Interviewer: The target is a Rieske domain-containing protein from Bergeyella cardium, possibly one domain of it: MSCFPKQYINFNLDLNFPSYNSLQHAGNWLYIDIDGSGTKGVIIYNKGTEFKIYDRNAPHLCPDENTTLEVIRDSSGFNKIHCKKDNSEWLLETGEPLKNTQVPPKTYRYTFENNILTVYN

The starting binder is this nanobody: QVQLQESGGGLVQAGGSLRLSCVASGRSVSGNFMVWFRQAPGKERKFVAAIQGGNTVYAESVKGRFTISRDNAKNTVHLQMNSLKPEDTAVYYCHSLDLSRAAEYWGKGTQVTVSS

Here is the predicted structure of the unmutated complex.
Amino acid sequence: MSCFPKQYINFNLDLNFPSYNSLQHAGNWLYIDIDGSGTKGVIIYNKGTEFKIYDRNAPHLCPDENTTLEVIRDSSGFNKIHCKKDNSEWLLETGEPLKNTQVPPKTYRYTFENNILTVYN
Amino acid sequence: QVQLQESGGGLVQAGGSLRLSCVASGRSVSGNFMVWFRQAPGKERKFVAAIQGGNTVYAESVKGRFTISRDNAKNTVHLQMNSLKPEDTAVYYCHSLDLSRAAEYWGKGTQVTVSS
């Protein structure tokens, strides 16, 4: 969408710290909302083979208080990314659209060395 | 370590059916996150369906027409595709994600062509 907010993404996480250490293990995710993580923060997911870093702004909607992306686990048994505004859904594992959208969440690049995750755009 | 081989693609008329198979070798994939993707010419790869354990999830565009299933004894995942449309034309890829080993695998793909 043309109204997607301009994001500045530049931050580091030391995964040795208690607040972040769960991200060392495949299958785990966290919300990160700190300086340099954008207007609504990010979802960081350890896929095991890589990290997935998703902007929490819905990619297909103009931002408002109901467009912040959330992780849910519903009766399907899968972890999904969900938007309250229109009940759009994506698969957490891949970012692929599942429902009410054809646009995947915005993702960001990273490096991971010495247990420090650096995220940037 | 794990190799995935898709089969069952081909040419079919609109309204027809095809059954794709993805046979894994090297190690059991029964605990893995198994996914079908498809890629039409000149377009990005798109999610079709996934299965993990007894749970399934589908892209909206195929829900009700496609069924993913697995046969753990044969280390195989299937995609039953019914009521096929020309827009289903794509190369279909099998993907396996093993979270416990932090490993993922891709097949080489099988072509599905749906004529009007």
């Amino acid at each position: 969408m043309s109204c997607f907010p301009k994001q500045y993404i530049n931050f580091n996480l030391d995964l040795n710290f208690p607040s972040y250490n769960s991200l060392q293990h495949a299958g785990n995710w966290l919300y990160i909302d700190i300086d340099g993580s954008g207007t609504k923060g990010v979802i960081i997911y350890n896929k095991g083979t890589e990290f997935k870093i998703y902007d929490r702004n819905a990619p297909h909607l103009c931002p408002d208080e109901n467009t912040t992306l959330e992780v849910i686990r519903d009766s399907s048994g899968f972890n999904k990314i969900h938007c309250k505004k229109d009940n759009s859904e994506w698969l957490l594992e891949t970012g692929e659209p599942l429902k009410n959208t054809q646009v995947p969440p915005k993702t960001y690049r990273y490096t991971f060395e010495n247990n420090i995750l650096t995220v940037y755009n | 370590q794990v190799q995935l081989q898709e089969s069952g693609g081909g040419l079919v008329q609109a309204g027809g059916s095809l059954r794709l198979s993805c046979v894994a070798s090297g190690r059991s994939v029964s605990g893995n996150f198994m996914v079908w993707f498809r890629q039409a010419p000149g377009k990005e790869r798109k999610f079709v369906a996934a299965i993990q354990g007894g749970n399934t999830v589908y892209a909206e565009s195929v829900k009700g027409r496609f069924t993913i299933s697995r046969d753990n004894a044969k280390n195989t995942v299937h995609l039953q595709m019914n009521s096929l449309k020309p827009e289903d034309t794509a190369v279909y890829y099998c993907h396996s994600l093993d979270l416990s080993r932090a490993a993922e695998y891709w097949g080489k793909g099988t072509q599905v062509t749906v004529s009007s």

Designer: All the structures and binding effects here are computed predictions, not measurements.

Interviewer: In the computational model, does N32F, numbered sequentially along the nanobody, tighten or loosen the complex?

Designer: It loosens the modelled complex. N32, in CDR1, has no steady contact with the target, and with phenylalanine there the binder cannot be placed with confidence. No lost contact explains this. A large aromatic ring may disturb the loop's shape, but that is a guess. The starting sequence stays.

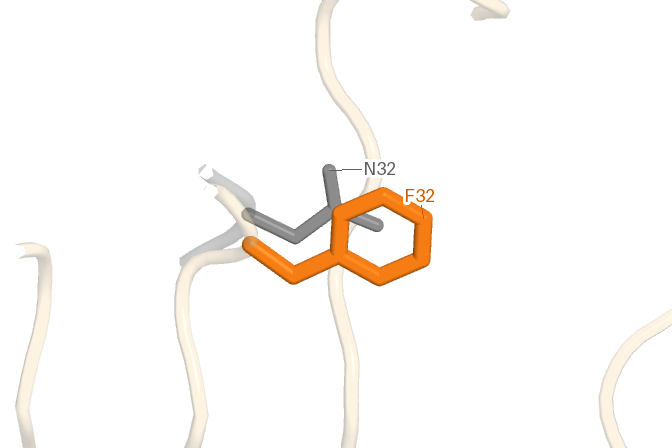
Close-up of N32F, with no target residue near enough to draw; in the close-ups the old side chain is gray, the new one orange and target residues blue. Only one of the repeated predictions is pictured each time, with dashes for its possible hydrogen bonds; the text follows the consensus of the predictions, so the two can differ.

Interviewer: Up, down or flat: how do F33W and A102L together affect predicted binding?

Designer: Down. The binder's F33, in CDR1, rests against the target's F78, L91 and E93, while A102, in CDR3, lies against the target's G48. Both replacements are bulkier, and the variant has no reliable pose. Either could crowd a close fit, so I can't assign the blame, and neither is kept.

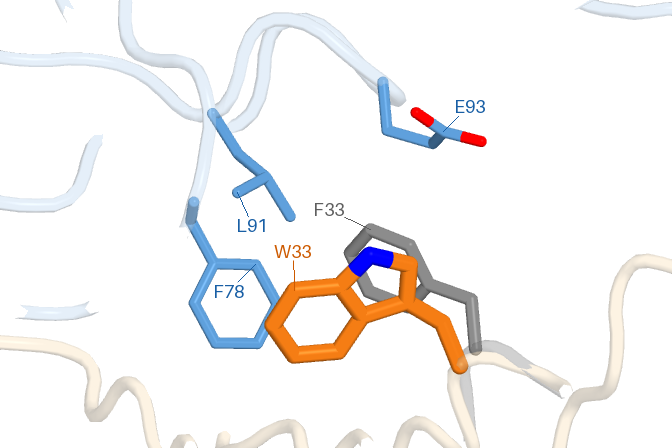
F33W, with the variant laid onto the earlier design's pose, beside target residues F78, L91 and E93.

Interviewer: Does Q52R make the binder stick better to the target?

Designer: Yes, it improves predicted binding. Glutamine at this CDR2 position touches the target's F78, and so does arginine. Elsewhere, the binder's F37 gains contact with the target's T94, while its L99 loses contact with the target's K47. Arginine's long chain and flat, positive tip can lie well against an aromatic ring, which may be the advantage, though the contacts don't settle it. This is now the best design so far.

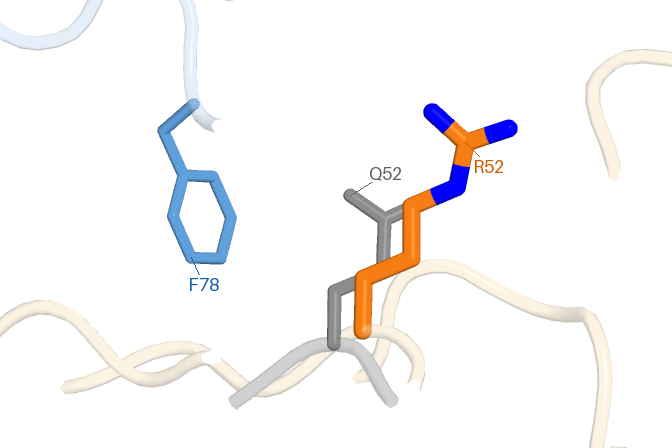
Q52R beside the target's F78.

Interviewer: Is binding gained or reduced with R52Y?

Designer: Reduced, and by a lot in the prediction. Arginine's contact with the target's F78 gives way to an uncertain pose. Pairing two aromatic rings sounds attractive, but glutamine and arginine both do better here. I infer that the position suits a flexible side chain more than a rigid ring. R52 stays.

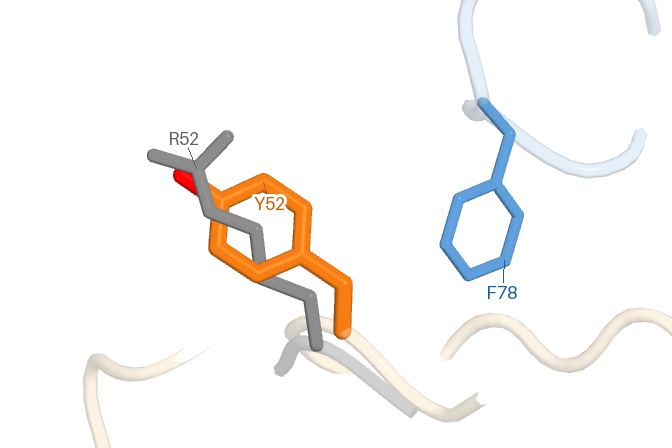
R52Y beside the target's F78.

Interviewer: Does L97Q tighten or loosen the modelled complex?

Designer: It loosens it greatly. L97, in CDR3, nestles against the target's K47 and E93, whereas the glutamine variant finds no dependable placement. Those target residues are charged at their tips, but their stems are hydrocarbon. Leucine probably covers those stems in a way that a polar amide cannot, and it is retained.

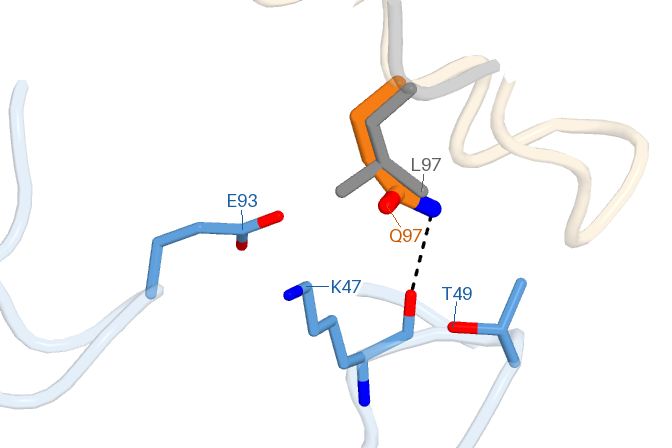
L97Q with target residues K47, T49 and E93.

Interviewer: Up, down or flat for A103L?

Designer: Predicted binding goes down. A103, also in CDR3, only grazes the target's T49. Leucine might seem able to extend that contact, but the model is no longer sure where the binder sits. Perhaps there is too little room, or the loop changes shape; such a faint contact tells us little. Alanine remains.

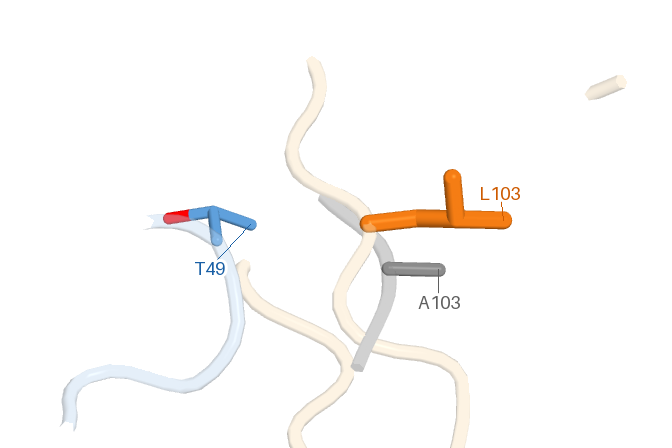
A103L near the target's T49.

Interviewer: Does the binder hold on better with L99V?

Designer: No, predicted binding is much worse. In the best design so far, L99 reaches from CDR3 to the target's A26 and G27. With valine, no convincing pose emerges. Valine is also hydrophobic, but it is shorter and branches right next to the backbone, so it may fall short of the target or constrain the loop. The change is dropped.

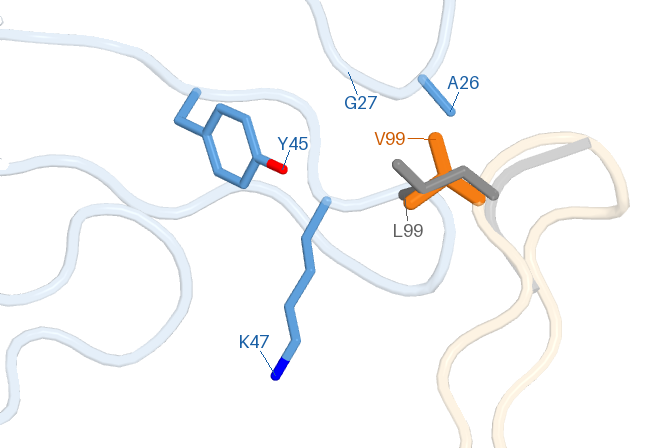
L99V with target residues A26, G27, Y45 and K47.

Interviewer: Is binding gained or reduced with A50E plus R52W?

Designer: Sharply reduced, according to the model. Both CDR2 residues lean on the target's F78 beforehand, and afterwards the pose is unreliable. Glutamate puts a larger, charged group beside that ring, while tryptophan may repeat the difficulty seen with tyrosine at 52. Their effects can't be separated, and both are discarded.

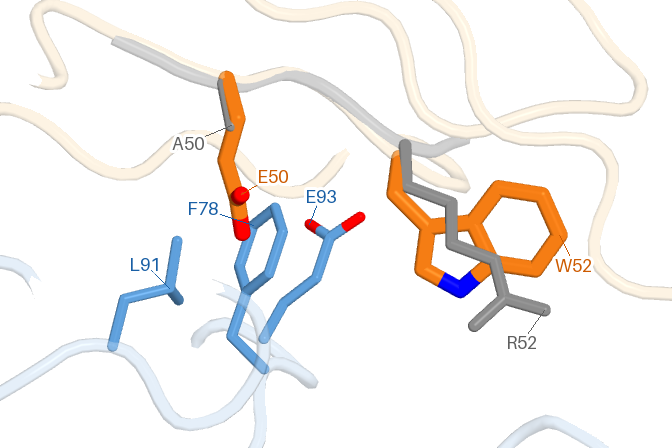
R52W and A50E, with the variant laid onto the earlier design's pose, beside target residues F78, L91 and E93.

Interviewer: Does A50K alone tighten or loosen the complex?

Designer: It loosens the modelled complex severely. Alanine's methyl group meets the target's F78, but with lysine the binder has no well-defined position. This time the loss belongs to position 50 alone. It looks like a snug, nonpolar spot with no room for a long, charged side chain, which would fit the glutamate variant too. A50 stays.

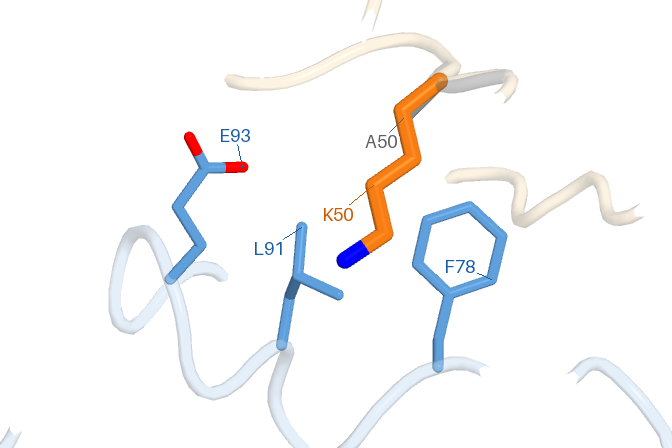
A50K, with the variant laid onto the earlier design's pose, beside target residues F78, L91 and E93.

Interviewer: Up, down or flat with F33N and A50P?

Designer: Far down in the prediction. At this stage the binder's F33 touches the target's F78 and E93, and A50 touches F78. The variant cannot be positioned with any certainty. Asparagine gives up hydrophobic surface, while proline removes a backbone hydrogen-bond donor and could distort the strand leading into CDR2. Either might be responsible, and neither goes forward.

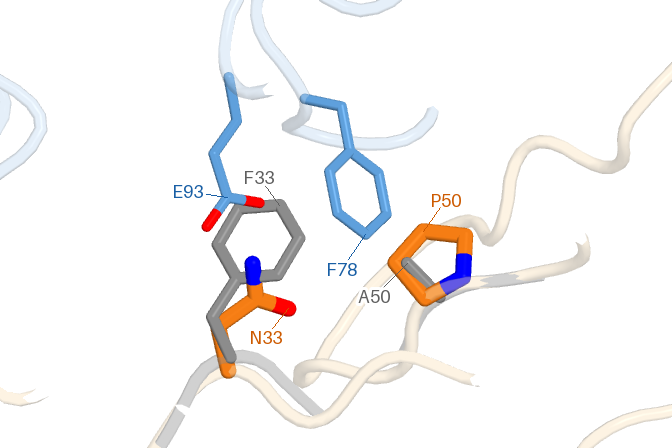
F33N and A50P, with the variant laid onto the earlier design's pose, beside target residues F78 and E93.

Interviewer: Does F33W combined with Y58N make the binder stick better?

Designer: No, it makes predicted binding far worse. F33 lies against the target's F78 and E93, while Y58, in CDR2, only brushes the target's L98. No trustworthy pose remains after the changes. Both designs with tryptophan at 33 lose ground, which suggests crowding, but each carries a second change, so the case is unproven. We keep F33 and Y58 here.

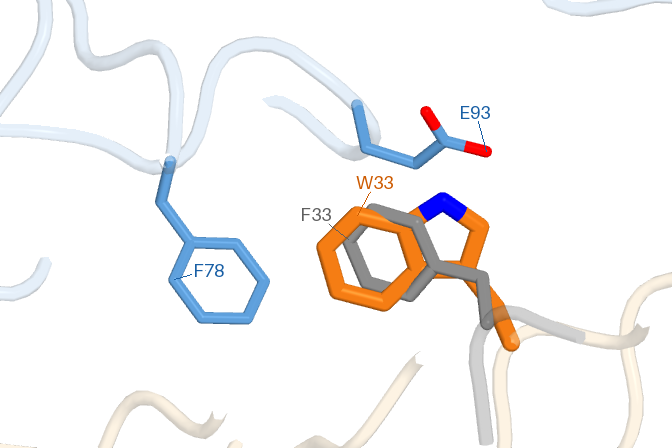
F33W beside target residues F78 and E93.

Interviewer: Is binding gained or reduced with L99Q?

Designer: Gained, in the model. Where leucine rests against the target's A26 and G27, glutamine forms hydrogen bonds to the target's Y45, to E93 and to the backbone of K47. Its amide can both donate and accept, and it has the reach that valine lacks. The same substitution is costly at 97, so the benefit seems to depend on having polar partners in the right places. With Q99 added to R52, this becomes the best design so far.

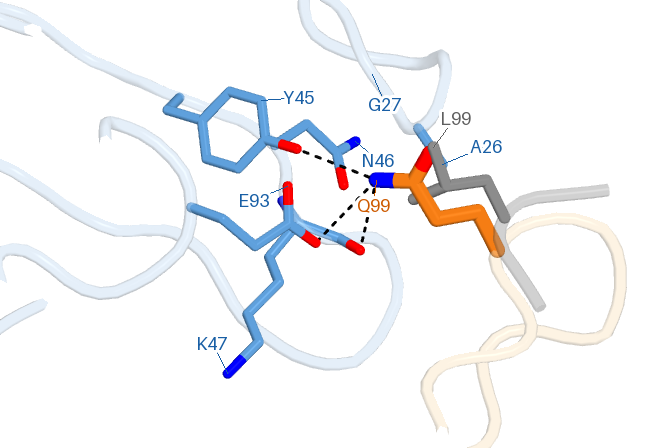
L99Q with target residues A26, G27, Y45, N46, K47 and E93.

Interviewer: Do F33L and N55D tighten or loosen the complex?

Designer: They tighten the modelled complex. Just before the change, F33 touches the target's F78, L91 and E93; leucine keeps F78 and E93 but lets go of L91. In CDR2, aspartate at 55 sits against the target's S76 and F78, as asparagine does. The new feature is a salt bridge from the binder's R52 to the target's E93. The smaller leucine might make room for it, or aspartate might help orient the arginine. Neither change can take the credit alone, and both are carried forward.

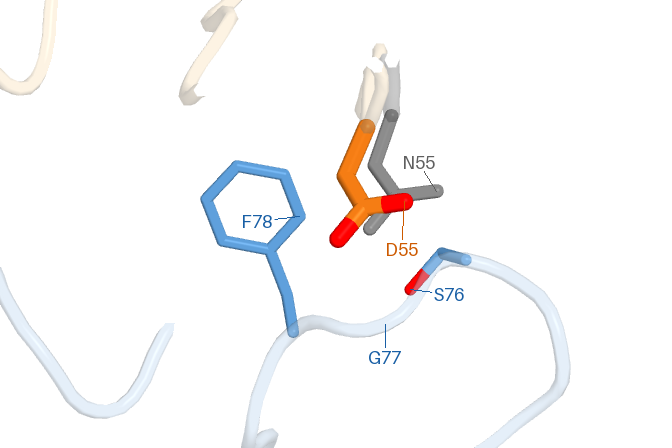
N55D with target residues S76, G77 and F78.

Interviewer: Up, down or flat for V29I?

Designer: Flat, with predicted binding about the same. Neither valine nor isoleucine at this CDR1 position makes lasting contact with the target, so the extra carbon has no obvious way to help. V29 is retained.

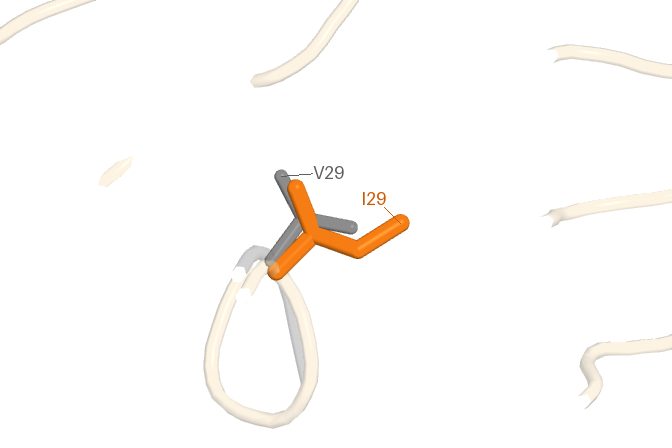
V29I, with no target residue near enough to draw.

Interviewer: Does the binder stick better with T56V and E104Y?

Designer: No, predicted binding falls steeply. T56, in CDR2, only skims the target's S76 and F78. E104, in CDR3, forms a salt bridge with the target's K47, and both touches and hydrogen-bonds to the target's T49. The variant's placement is uncertain. Tyrosine cannot supply that negative charge, so I suspect E104Y more, although valine also removes a hydroxyl and the two aren't isolated. Both are set aside.

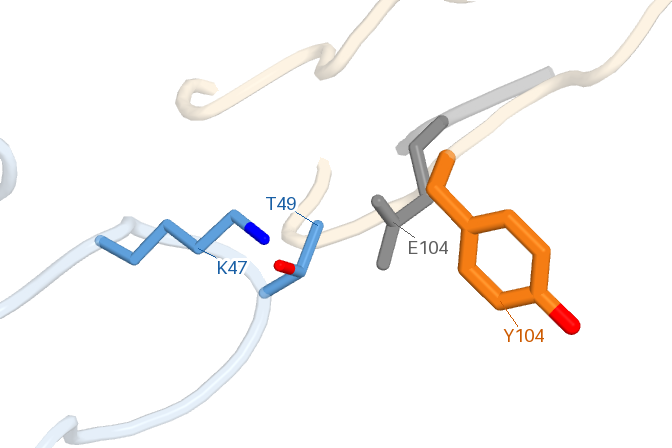
E104Y, with the variant laid onto the earlier design's pose, beside target residues K47 and T49.

Interviewer: Is binding gained or reduced with T56S and A59M?

Designer: Gained, by prediction. Both changes are in CDR2. Serine at 56 grazes the target's S76 and F78 as threonine does, and methionine at 59 is as marginal against the target's L98 as alanine. The contacts don't explain the improvement or show which change matters. Both are kept.

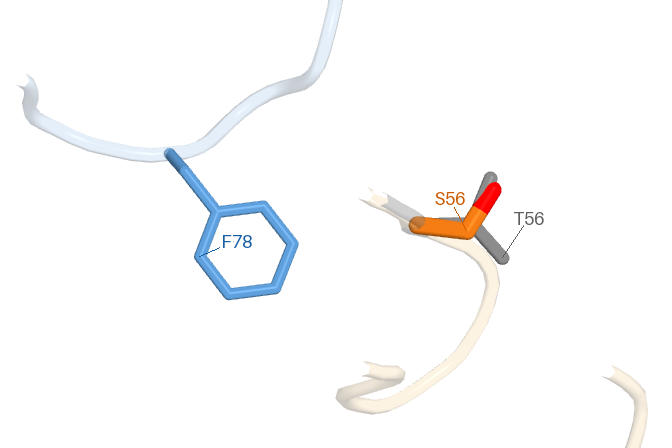
T56S near the target's F78.

Interviewer: Which design comes out best overall?

Designer: That one, carrying F33L, Q52R, N55D, T56S, A59M and L99Q. It is predicted to bind far better than the start, and its interface is modelled with confidence.

Its sequence is: QVQLQESGGGLVQAGGSLRLSCVASGRSVSGNLMVWFRQAPGKERKFVAAIRGGDSVYMESVKGRFTISRDNAKNTVHLQMNSLKPEDTAVYYCHSLDQSRAAEYWGKGTQVTVSS

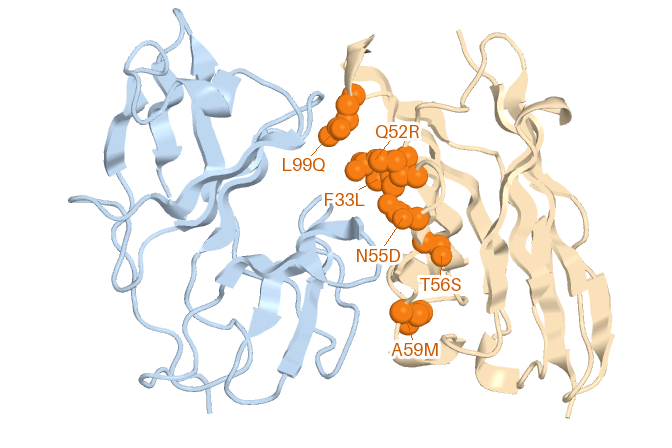
The whole final complex, with the target pale blue, the binder pale orange and side chains that differ from the start as orange spheres.

Interviewer: What does this target want from a binder?

Designer: The predictions favor a close fit around the target's F78, supplied by the binder's L33, R52, D55 and V57. That means a moderately sized hydrophobic residue at 33 and a flexible, positive one at 52, able to touch F78 while pairing with the target's E93. Neighboring position 50 appears best left as alanine.

The framework contributes too, although no design varies these positions. The binder's F37 meets the target's E96, and F47 covers the target's L91, E96 and L98. The binder's E60 forms a backbone-to-backbone hydrogen bond with L98 and touches the target's K99.

Around the target's K47, the predictions favor a division of labor in CDR3. A hydrophobic L97 lies against that lysine, the amide of Q99 hydrogen-bonds to its backbone and to the target's Y45, and an acidic E104 pairs with its charge while bonding to the target's T49. That glutamate does, however, sit near the like charge of the target's E50.

On their own, phenylalanine at 32, lysine at 50, tyrosine at 52, glutamine at 97, valine at 99 and leucine at 103 all weaken predicted binding. Tryptophan at 33 and losing the acid at 104 also look risky, though they appear only in paired changes. Overall, the model favors well-placed polar groups beside compact hydrophobic contacts, and it seldom rewards extra bulk.